A minibinder against an S-adenosyl-L-methionine methyltransferase

The binder covers a patch of an S-adenosyl-L-methionine methyltransferase where a short helix runs into a loop, beside strands and neighbouring loops. This surface offers nonpolar side chains to pack against and exposed backbone groups that can form hydrogen bonds.

Target sequence: MSRLDSFIRRLSAQRDILNHVEADLDLPDQGALMEIGLGNGRTFNHLRELFPNRRIIAFDRAMGAHASSVPAVEDLVIGEISQTAPAFIGTDAAMVHADIGTGYPEKDAVTLTWLPDLAAGMLAKGGIAISGLPLDHAMLKPLPVPESVPTDRYFLYRKI

Starting binder, 73 residues: MPEDRPLSPAEQREAYERLYAEFKRRFPGSKGEVQPFVQAMGYQARRLGLKTLRELKALFEDKVEAYRERVSQ

Backbone model:
């Protein structure tokens, strides 16, 4: 598989899992969407299209998004995510989308020391976590992903 | 600033500046955590419809308690 084919498959899986959450799952009636890792803003922009009436709060070390994909300044939290995002624990988010896995086991192991607790802590009961890394947490119940999403690529959870 | 009437936008900015300063005073080692604390407070205040200084101060104290618990572990 080429690097280009792998990239296209990753983006398609991202789109498909976000579309699935919007179309097929019940979210809490209230609550923001937490975008953990903004990058160039592609999934942020897609979330705005899928959920035009929900606030999206984005987290990243630095801004790299295209100008049309930049959150308003009050909705963008710049800094090391493990240091900035815990301030939003207990705010009853409807969704957490975390696409910050690197594919390097050592780096991803460090991320997994904090990401499961963060996602569970941000979510309202009944909220949805979408992660590029598997989350192991007592309050996060796994949900099936769409068949178009490779089984080890993205993970979906409901906060209980 | 009166505590029990809805704040204007300018008064809200002033209130958040005061709370920013107060957080830094209580937690001088919190350098990079002050801004996300204030951002989270602003988000939660808006979601809950809090409009008065008394309500904002109460939320501030609740979030300070949560922060203190997190950093003491």
């Amino acid at each position: 598989m080429s690097r280009l084919d792998s990239f296209i498959r990753r983006l398609s899986a991202q789109r498909d899992i976000l579309n699935h959450v919007e179309a097929d799952l019940d979210l809490p009636d209230q609550g923001a969407l937490m975008e953990i890792g903004l990058g160039n803003g592609r999934t942020f922009n897609h979330l705005r299209e899928l959920f035009p009436n929900r606030r999206i709060i984005a987290f990243d070390r630095a801004m790299g998004a295209h100008a049309s994909s930049v959150p308003a300044v009050e909705d963008l939290v710049i800094g090391e995510i493990s240091q900035t995002a815990p301030a939003f624990i207990g705010t009853d988010a409807a969704m957490v989308h975390a696409d910050i896995g690197t594919g390097y086991p050592e780096k991803d192991a460090v991320t997994l020391t904090w990401l499961p607790d963060l996602a569970a802590g941000m979510l309202a009961k009944g909220g949805i976590a979408i992660s590029g890394l598997p989350l192991d947490h007592a309050m996060l119940k796994p949900l099936p992903v769409p068949e178009s999403v490779p089984t080890d690529r993205y993970f979906l959870y409901r906060k209980i | 600033m009166p505590e029990d009437r809805p704040l204007s936008p300018a008064e809200q900015r002033e209130a958040y500046e005061r709370l920013y300063a107060e957080f830094k005073r209580r937690f001088p080692g919190s350098k990079g955590e002050v801004q996300p604390f204030v951002q989270a407070m602003g988000y939660q205040a808006r979601r809950l419809g809090l409009k008065t200084l008394r309500e904002l101060k109460a939320l501030f104290e609740d979030k300070v308690e949560a922060y203190r618990e997190r950093v003491s572990q």

All structures and changes in binding described here are computed predictions, with nothing measured at the bench. Each variant is made from the running best and compared with it, beginning with the starting binder. Mutations are always in the binder.

With glutamine 39 to histidine and tyrosine 43 to glutamate, predicted binding suffers badly. Both sit in the binder's second helix. Gln39 hydrogen bonds to the backbone of target Leu76, while Tyr43 bonds to the backbone of target Ala32 and rests against that residue, Arg55, Ile57 and Thr91. The variant cannot be placed reliably on the target, so its contacts are unknown. Losing the broad aromatic ring is a plausible cause, though either mutation could be responsible.

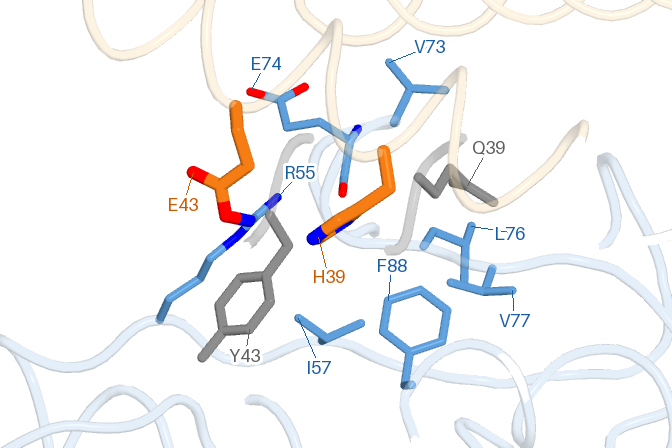
Glutamine 39 to histidine and tyrosine 43 to glutamate, with old side chains gray, new ones orange, and target residues including Arg55, Ile57 and Leu76 blue. In every panel, a dashed line is a polar contact in that particular model; only those that persist from model to model count as bonds in the text.

As for proline 36 to leucine with alanine 40 to threonine, the binder is predicted to bind far worse. In the second helix, Pro36 lies against target Thr84, and Ala40 against target Ala87 and Phe88. No dependable bound arrangement emerges afterward. Both replacements are bulkier and may hold the two helices apart.

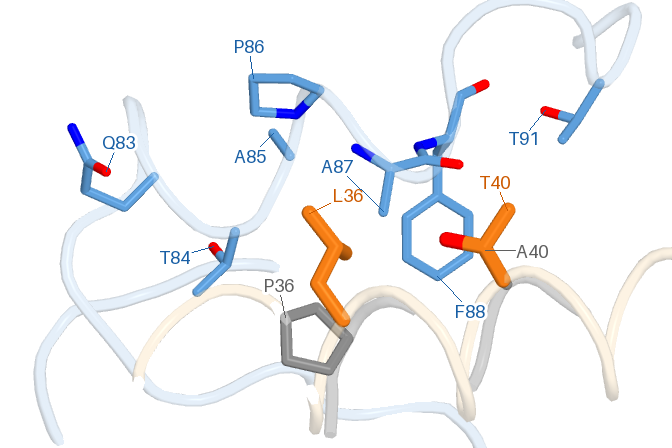
Proline 36 to leucine and alanine 40 to threonine, overlaid on the earlier pose beside target Thr84, Ala87 and Phe88.

The variant carrying arginine 46 to isoleucine and arginine 47 to lysine is modelled as much the weaker binder. Further along the same helix, Arg46 sits near the similarly charged target Arg55, and Arg47 hydrogen bonds to the backbone of target Thr91. Removing a repulsion might seem helpful, yet the variant finds no clear position. Perhaps lysine cannot reproduce arginine's hydrogen bond, but the two mutations are not tested separately.

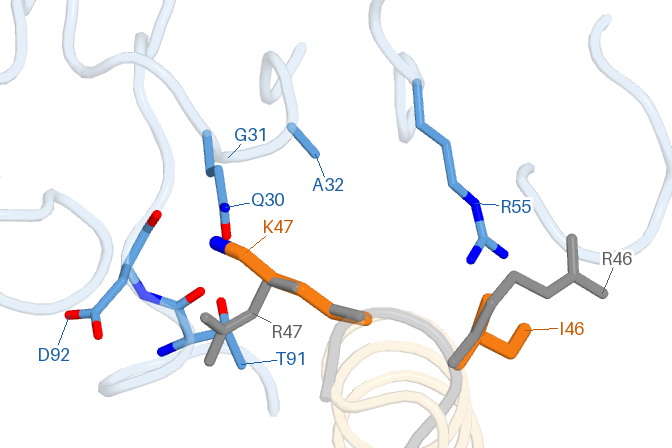
Arginine 46 to isoleucine and arginine 47 to lysine, overlaid on the earlier pose near target Arg55, Thr91 and Asp92.

With phenylalanine 37 to serine and arginine 70 to valine, computed binding falls sharply. Phe37, in the second helix, only grazes target Ala87, while Arg70, in the third, leans on target Pro86. The new contacts are uncertain. Valine may be too short to reach, or the phenylalanine ring may support the binder's own fold.

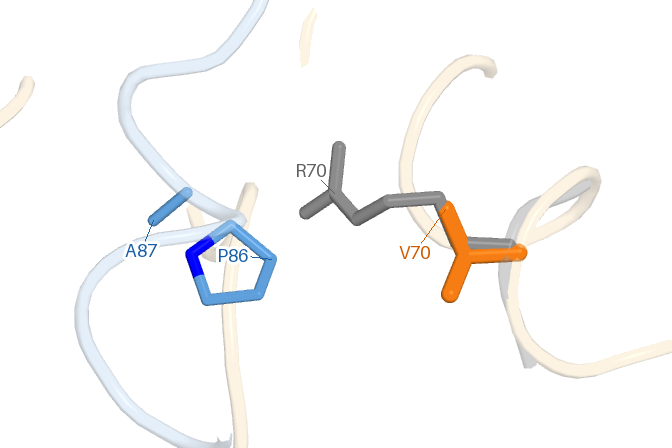
Arginine 70 to valine, overlaid on the earlier pose near target Pro86 and Ala87.

Given glutamine 39 to valine and alanine 40 to isoleucine, the binder ends up with far worse predicted binding. Its placement is unresolved, but chemistry suggests two costs. Valine's side chain cannot make the hydrogen bond to target Leu76, and isoleucine puts a branched group where only a methyl meets target Ala87 and Phe88.

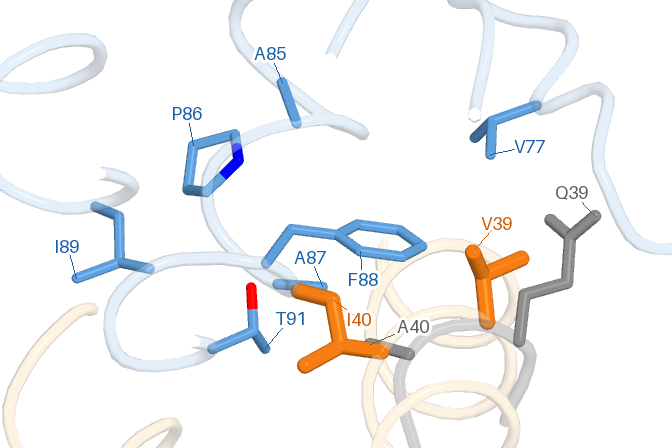
Glutamine 39 to valine and alanine 40 to isoleucine, overlaid on the earlier pose with target Val77, Ala87 and Phe88.

The variant with phenylalanine 37 to tryptophan and alanine 40 to glutamate is predicted to be the weaker binder. Both original residues face target Ala87, Phe37 only marginally, and the variant yields no trustworthy contacts. Pressing a charged glutamate against nonpolar target Ala87 and Phe88 is probably costly, though the larger ring could also matter. The starting binder remains the running best.

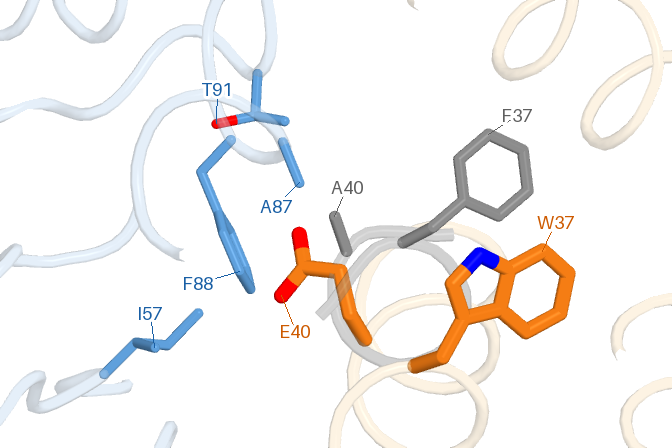
Phenylalanine 37 to tryptophan and alanine 40 to glutamate, overlaid on the earlier pose with target Ile57, Ala87, Phe88 and Thr91.

With glycine 32 to isoleucine and proline 36 to alanine, predicted binding improves greatly. Binder Gly32, in the loop before the second helix, hardly reaches target Thr84, whereas Ile32 packs against target Pro86 and Ala87. Ala36 keeps the proline's contact with target Thr84. Elsewhere, binder Lys31 now rests on target Gln83, binder Glu33 makes a backbone-to-backbone hydrogen bond with that glutamine, and binder Arg70 reaches target Ile89. The added nonpolar contact probably helps, and alanine may suit the helix better, but the credit belongs to the pair. Both mutations are carried forward.

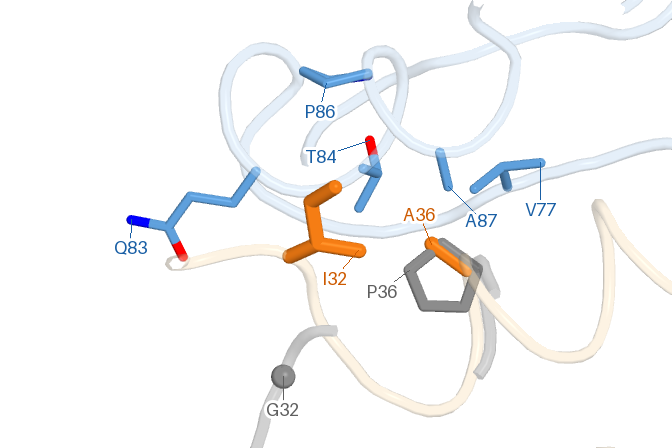
Glycine 32 to isoleucine and proline 36 to alanine, beside target Gln83, Thr84, Pro86 and Ala87.

As for alanine 40 to leucine, the binder is expected to bind far worse. Alanine fits against target Ala87 and Phe88, while leucine leaves the binder without a convincing placement. This mutation stands alone, and leucine is both nonpolar and comfortable in helices, so size is the likely problem.

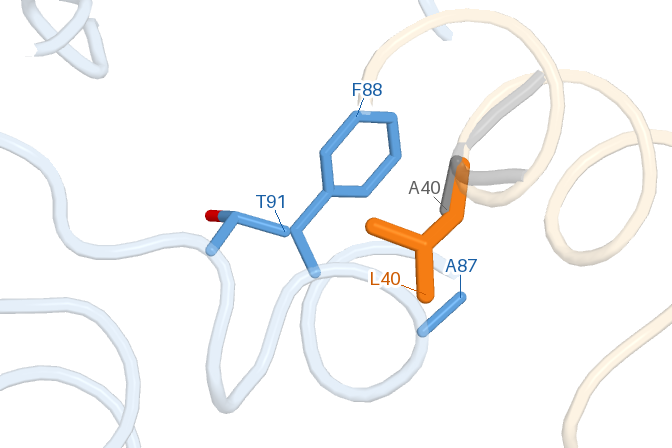
Alanine 40 to leucine, overlaid on the earlier pose against target Ala87, Phe88 and Thr91.

The variant combining tyrosine 43 to asparagine and glutamine 44 to histidine is a much weaker binder in the prediction. In the running best, Tyr43 spans target Ala32, Arg55, Ile57, Phe88 and Thr91. Its helix neighbour Gln44 hydrogen bonds to the backbone of target Gly90 and touches target Thr91. The variant's contacts cannot be read with confidence, but asparagine seems too small to cover the ring's footprint, and histidine may miss the hydrogen bond.

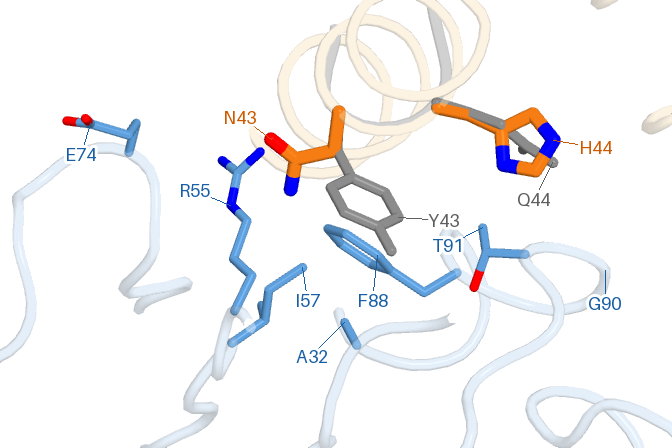
Tyrosine 43 to asparagine and glutamine 44 to histidine, overlaid on the earlier pose with target Ile57, Phe88, Gly90 and Thr91.

With alanine 40 to methionine, modelled binding suffers heavily. Methionine still meets target Ala87 and Phe88, but hydrogen bonds to the target backbone vanish elsewhere: binder Glu33 to target Gln83, binder Arg47 to target Thr91, and binder Lys63 to target Ala87. That lysine bonds to the backbone of target Gly90 instead. The longer side chain appears to fit only by shifting the surrounding interface.

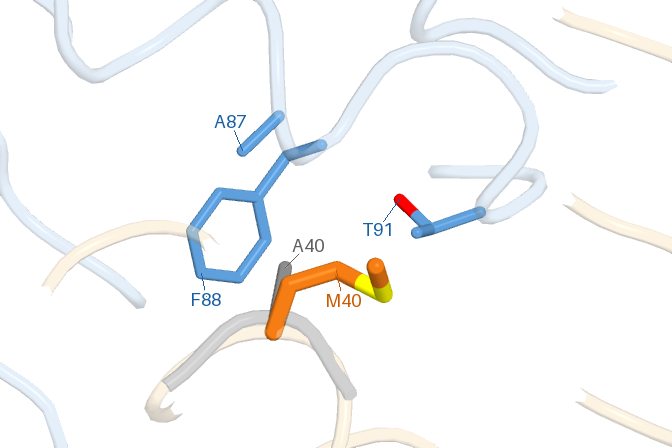
Alanine 40 to methionine, against target Ala87, Phe88 and Thr91.

After tyrosine 43 to proline, the binder is predicted to bind far worse. The ring that bridges target residues such as Ile57, Phe88 and Thr91 is gone, and no reliable complex emerges. Proline also lacks the backbone hydrogen that helical bonding needs, so it may distort the second helix.

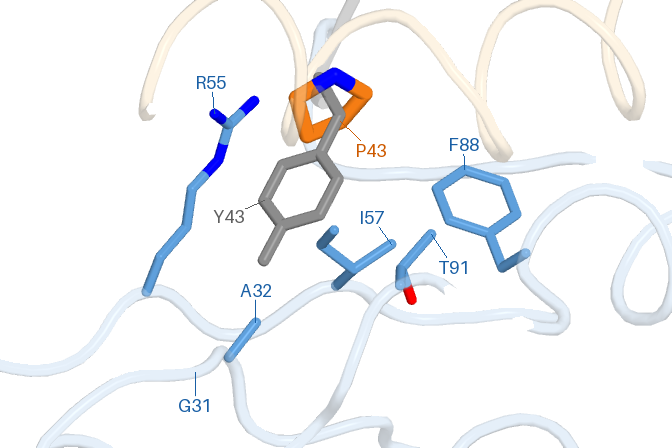
Tyrosine 43 to proline, overlaid on the earlier pose near target Ala32, Arg55, Ile57, Phe88 and Thr91.

The arginine 70 to tyrosine variant is computed to be by far the stronger binder. From the third helix, Tyr70 keeps arginine's contacts with target Pro86 and Ile89 and adds Asp117, on another target helix. A flat, rigid ring plausibly covers proline and isoleucine better than a flexible charged chain does. Tyr70 joins Ile32 and Ala36 in the running best.

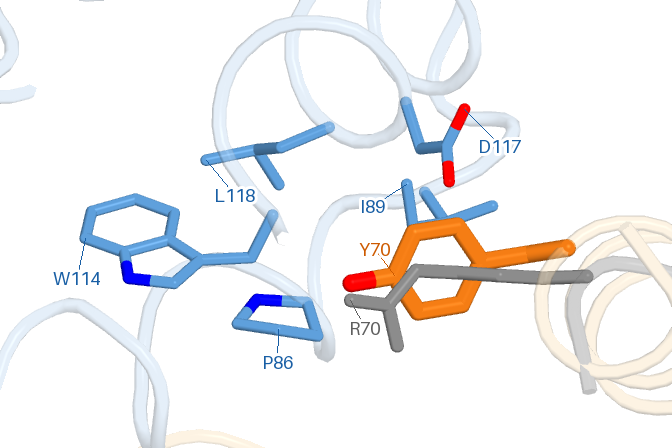
Arginine 70 to tyrosine, among target Pro86, Ile89, Trp114, Asp117 and Leu118.

With alanine 40 to leucine and tyrosine 67 to isoleucine, predicted binding drops steeply. Beforehand, Ala40 sits against target Ala87 and Phe88, and Tyr67, in the third helix, just brushes target Pro86 and Ile89. Afterward the binder's position is uncertain. Leu40 is already damaging alone in an earlier variant, so this says little about Ile67.

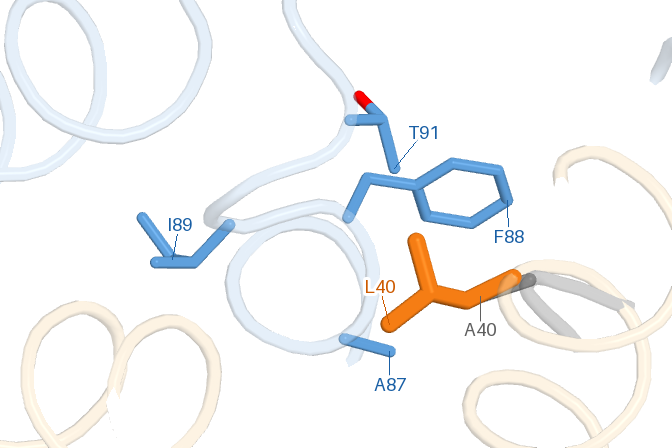
Alanine 40 to leucine, overlaid on the earlier pose with target Ala87, Phe88, Ile89 and Thr91.

As for tyrosine 67 to phenylalanine, the binder is expected to bind about as well as before. Either ring only skims target Pro86 and Ile89, which suggests that the hydroxyl contributes little. Binder Ala66 loses its contact with target Ile89 without evident cost. The running best keeps Tyr67.

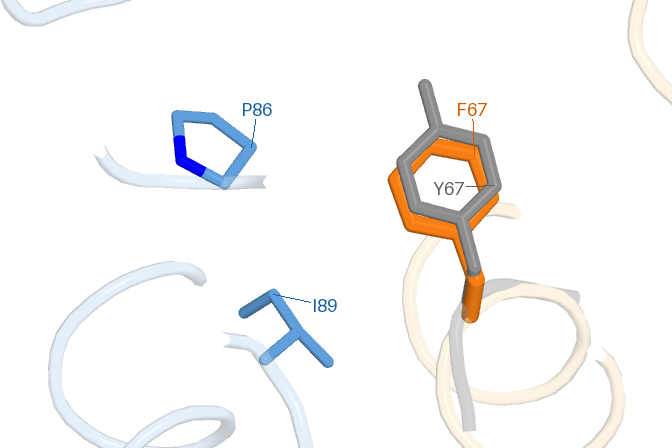
Tyrosine 67 to phenylalanine, near target Pro86 and Ile89.

The variant with isoleucine 32 to valine and glutamate 33 to proline is the stronger predicted binder. In the binder's loop, Val32 preserves the packing against target Pro86 and Ala87. Pro33 gives up glutamate's backbone hydrogen bond to target Gln83 and instead lies against target Gln83 and Thr84. Proline may stiffen the loop in a suitable shape, although its effect cannot be separated from valine's. Both mutations enter the running best.

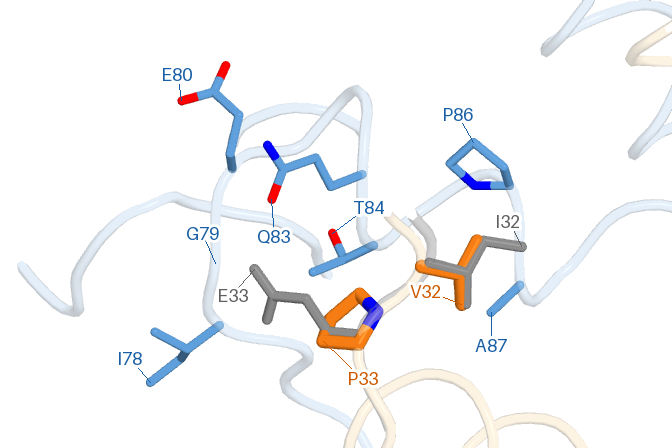
Isoleucine 32 to valine and glutamate 33 to proline, beside target Gln83, Thr84, Pro86 and Ala87.

With tyrosine 70 to methionine, computed binding suffers. Tyr70 by now touches target Pro86, Ile89, Asp117 and Leu118. Methionine retains only Ile89 and Asp117 of these, and binder Gln73 loses contact with target Asp117. A nonpolar chain seems unable to replace the breadth of the ring, and Tyr70 stays.

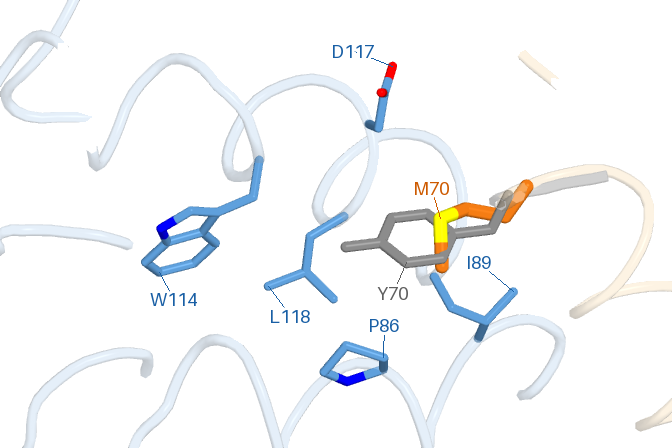
Tyrosine 70 to methionine, among target Pro86, Ile89, Trp114, Asp117 and Leu118.

The best design overall carries glycine 32 to valine, glutamate 33 to proline, proline 36 to alanine and arginine 70 to tyrosine. It is predicted to bind far better than the starting binder, with a confidently modelled interface.

Final sequence: MPEDRPLSPAEQREAYERLYAEFKRRFPGSKVPVQAFVQAMGYQARRLGLKTLRELKALFEDKVEAYREYVSQ

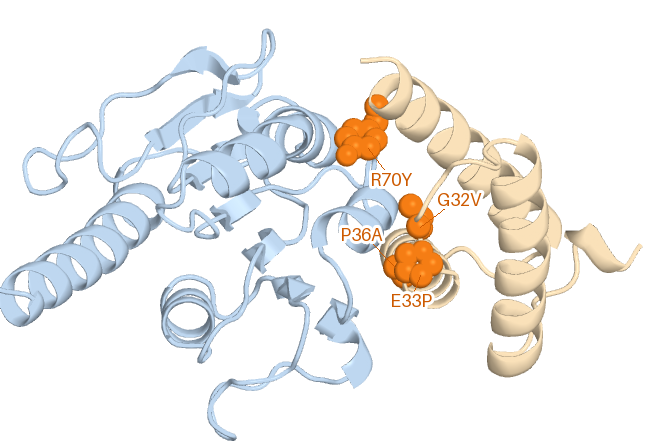
The whole final complex, with the target pale blue, the binder pale orange, and side chains that differ from the start as orange spheres.

Against this target, the predictions favor a second helix that lies close to the surface. Binder position 40 is best left as alanine against target Ala87 and Phe88: leucine and methionine each do great harm alone, and every paired variant with a larger residue there also fares worse. Binder Tyr43 supplies broad aromatic packing and, along with Gln39, Gln44, Arg47 and the third helix's Lys63, hydrogen bonds to the target backbone. The case for keeping Gln39, Gln44 and Arg47 rests on their contacts and on paired mutations.

Around that core, the predictions favor covering target Pro86 from both the binder's loop and its third helix. That means valine or isoleucine at binder position 32 together with alanine at 36, with Val32 and Pro33 the best loop combination tried, and tyrosine at 70 reaching across to target Ile89, Asp117 and Leu118. Binder position 67 accepts tyrosine or phenylalanine. The changes to avoid are added bulk at 40, loss of the ring at 43 or 70, and replacement of the side chains that bond to the target's backbone.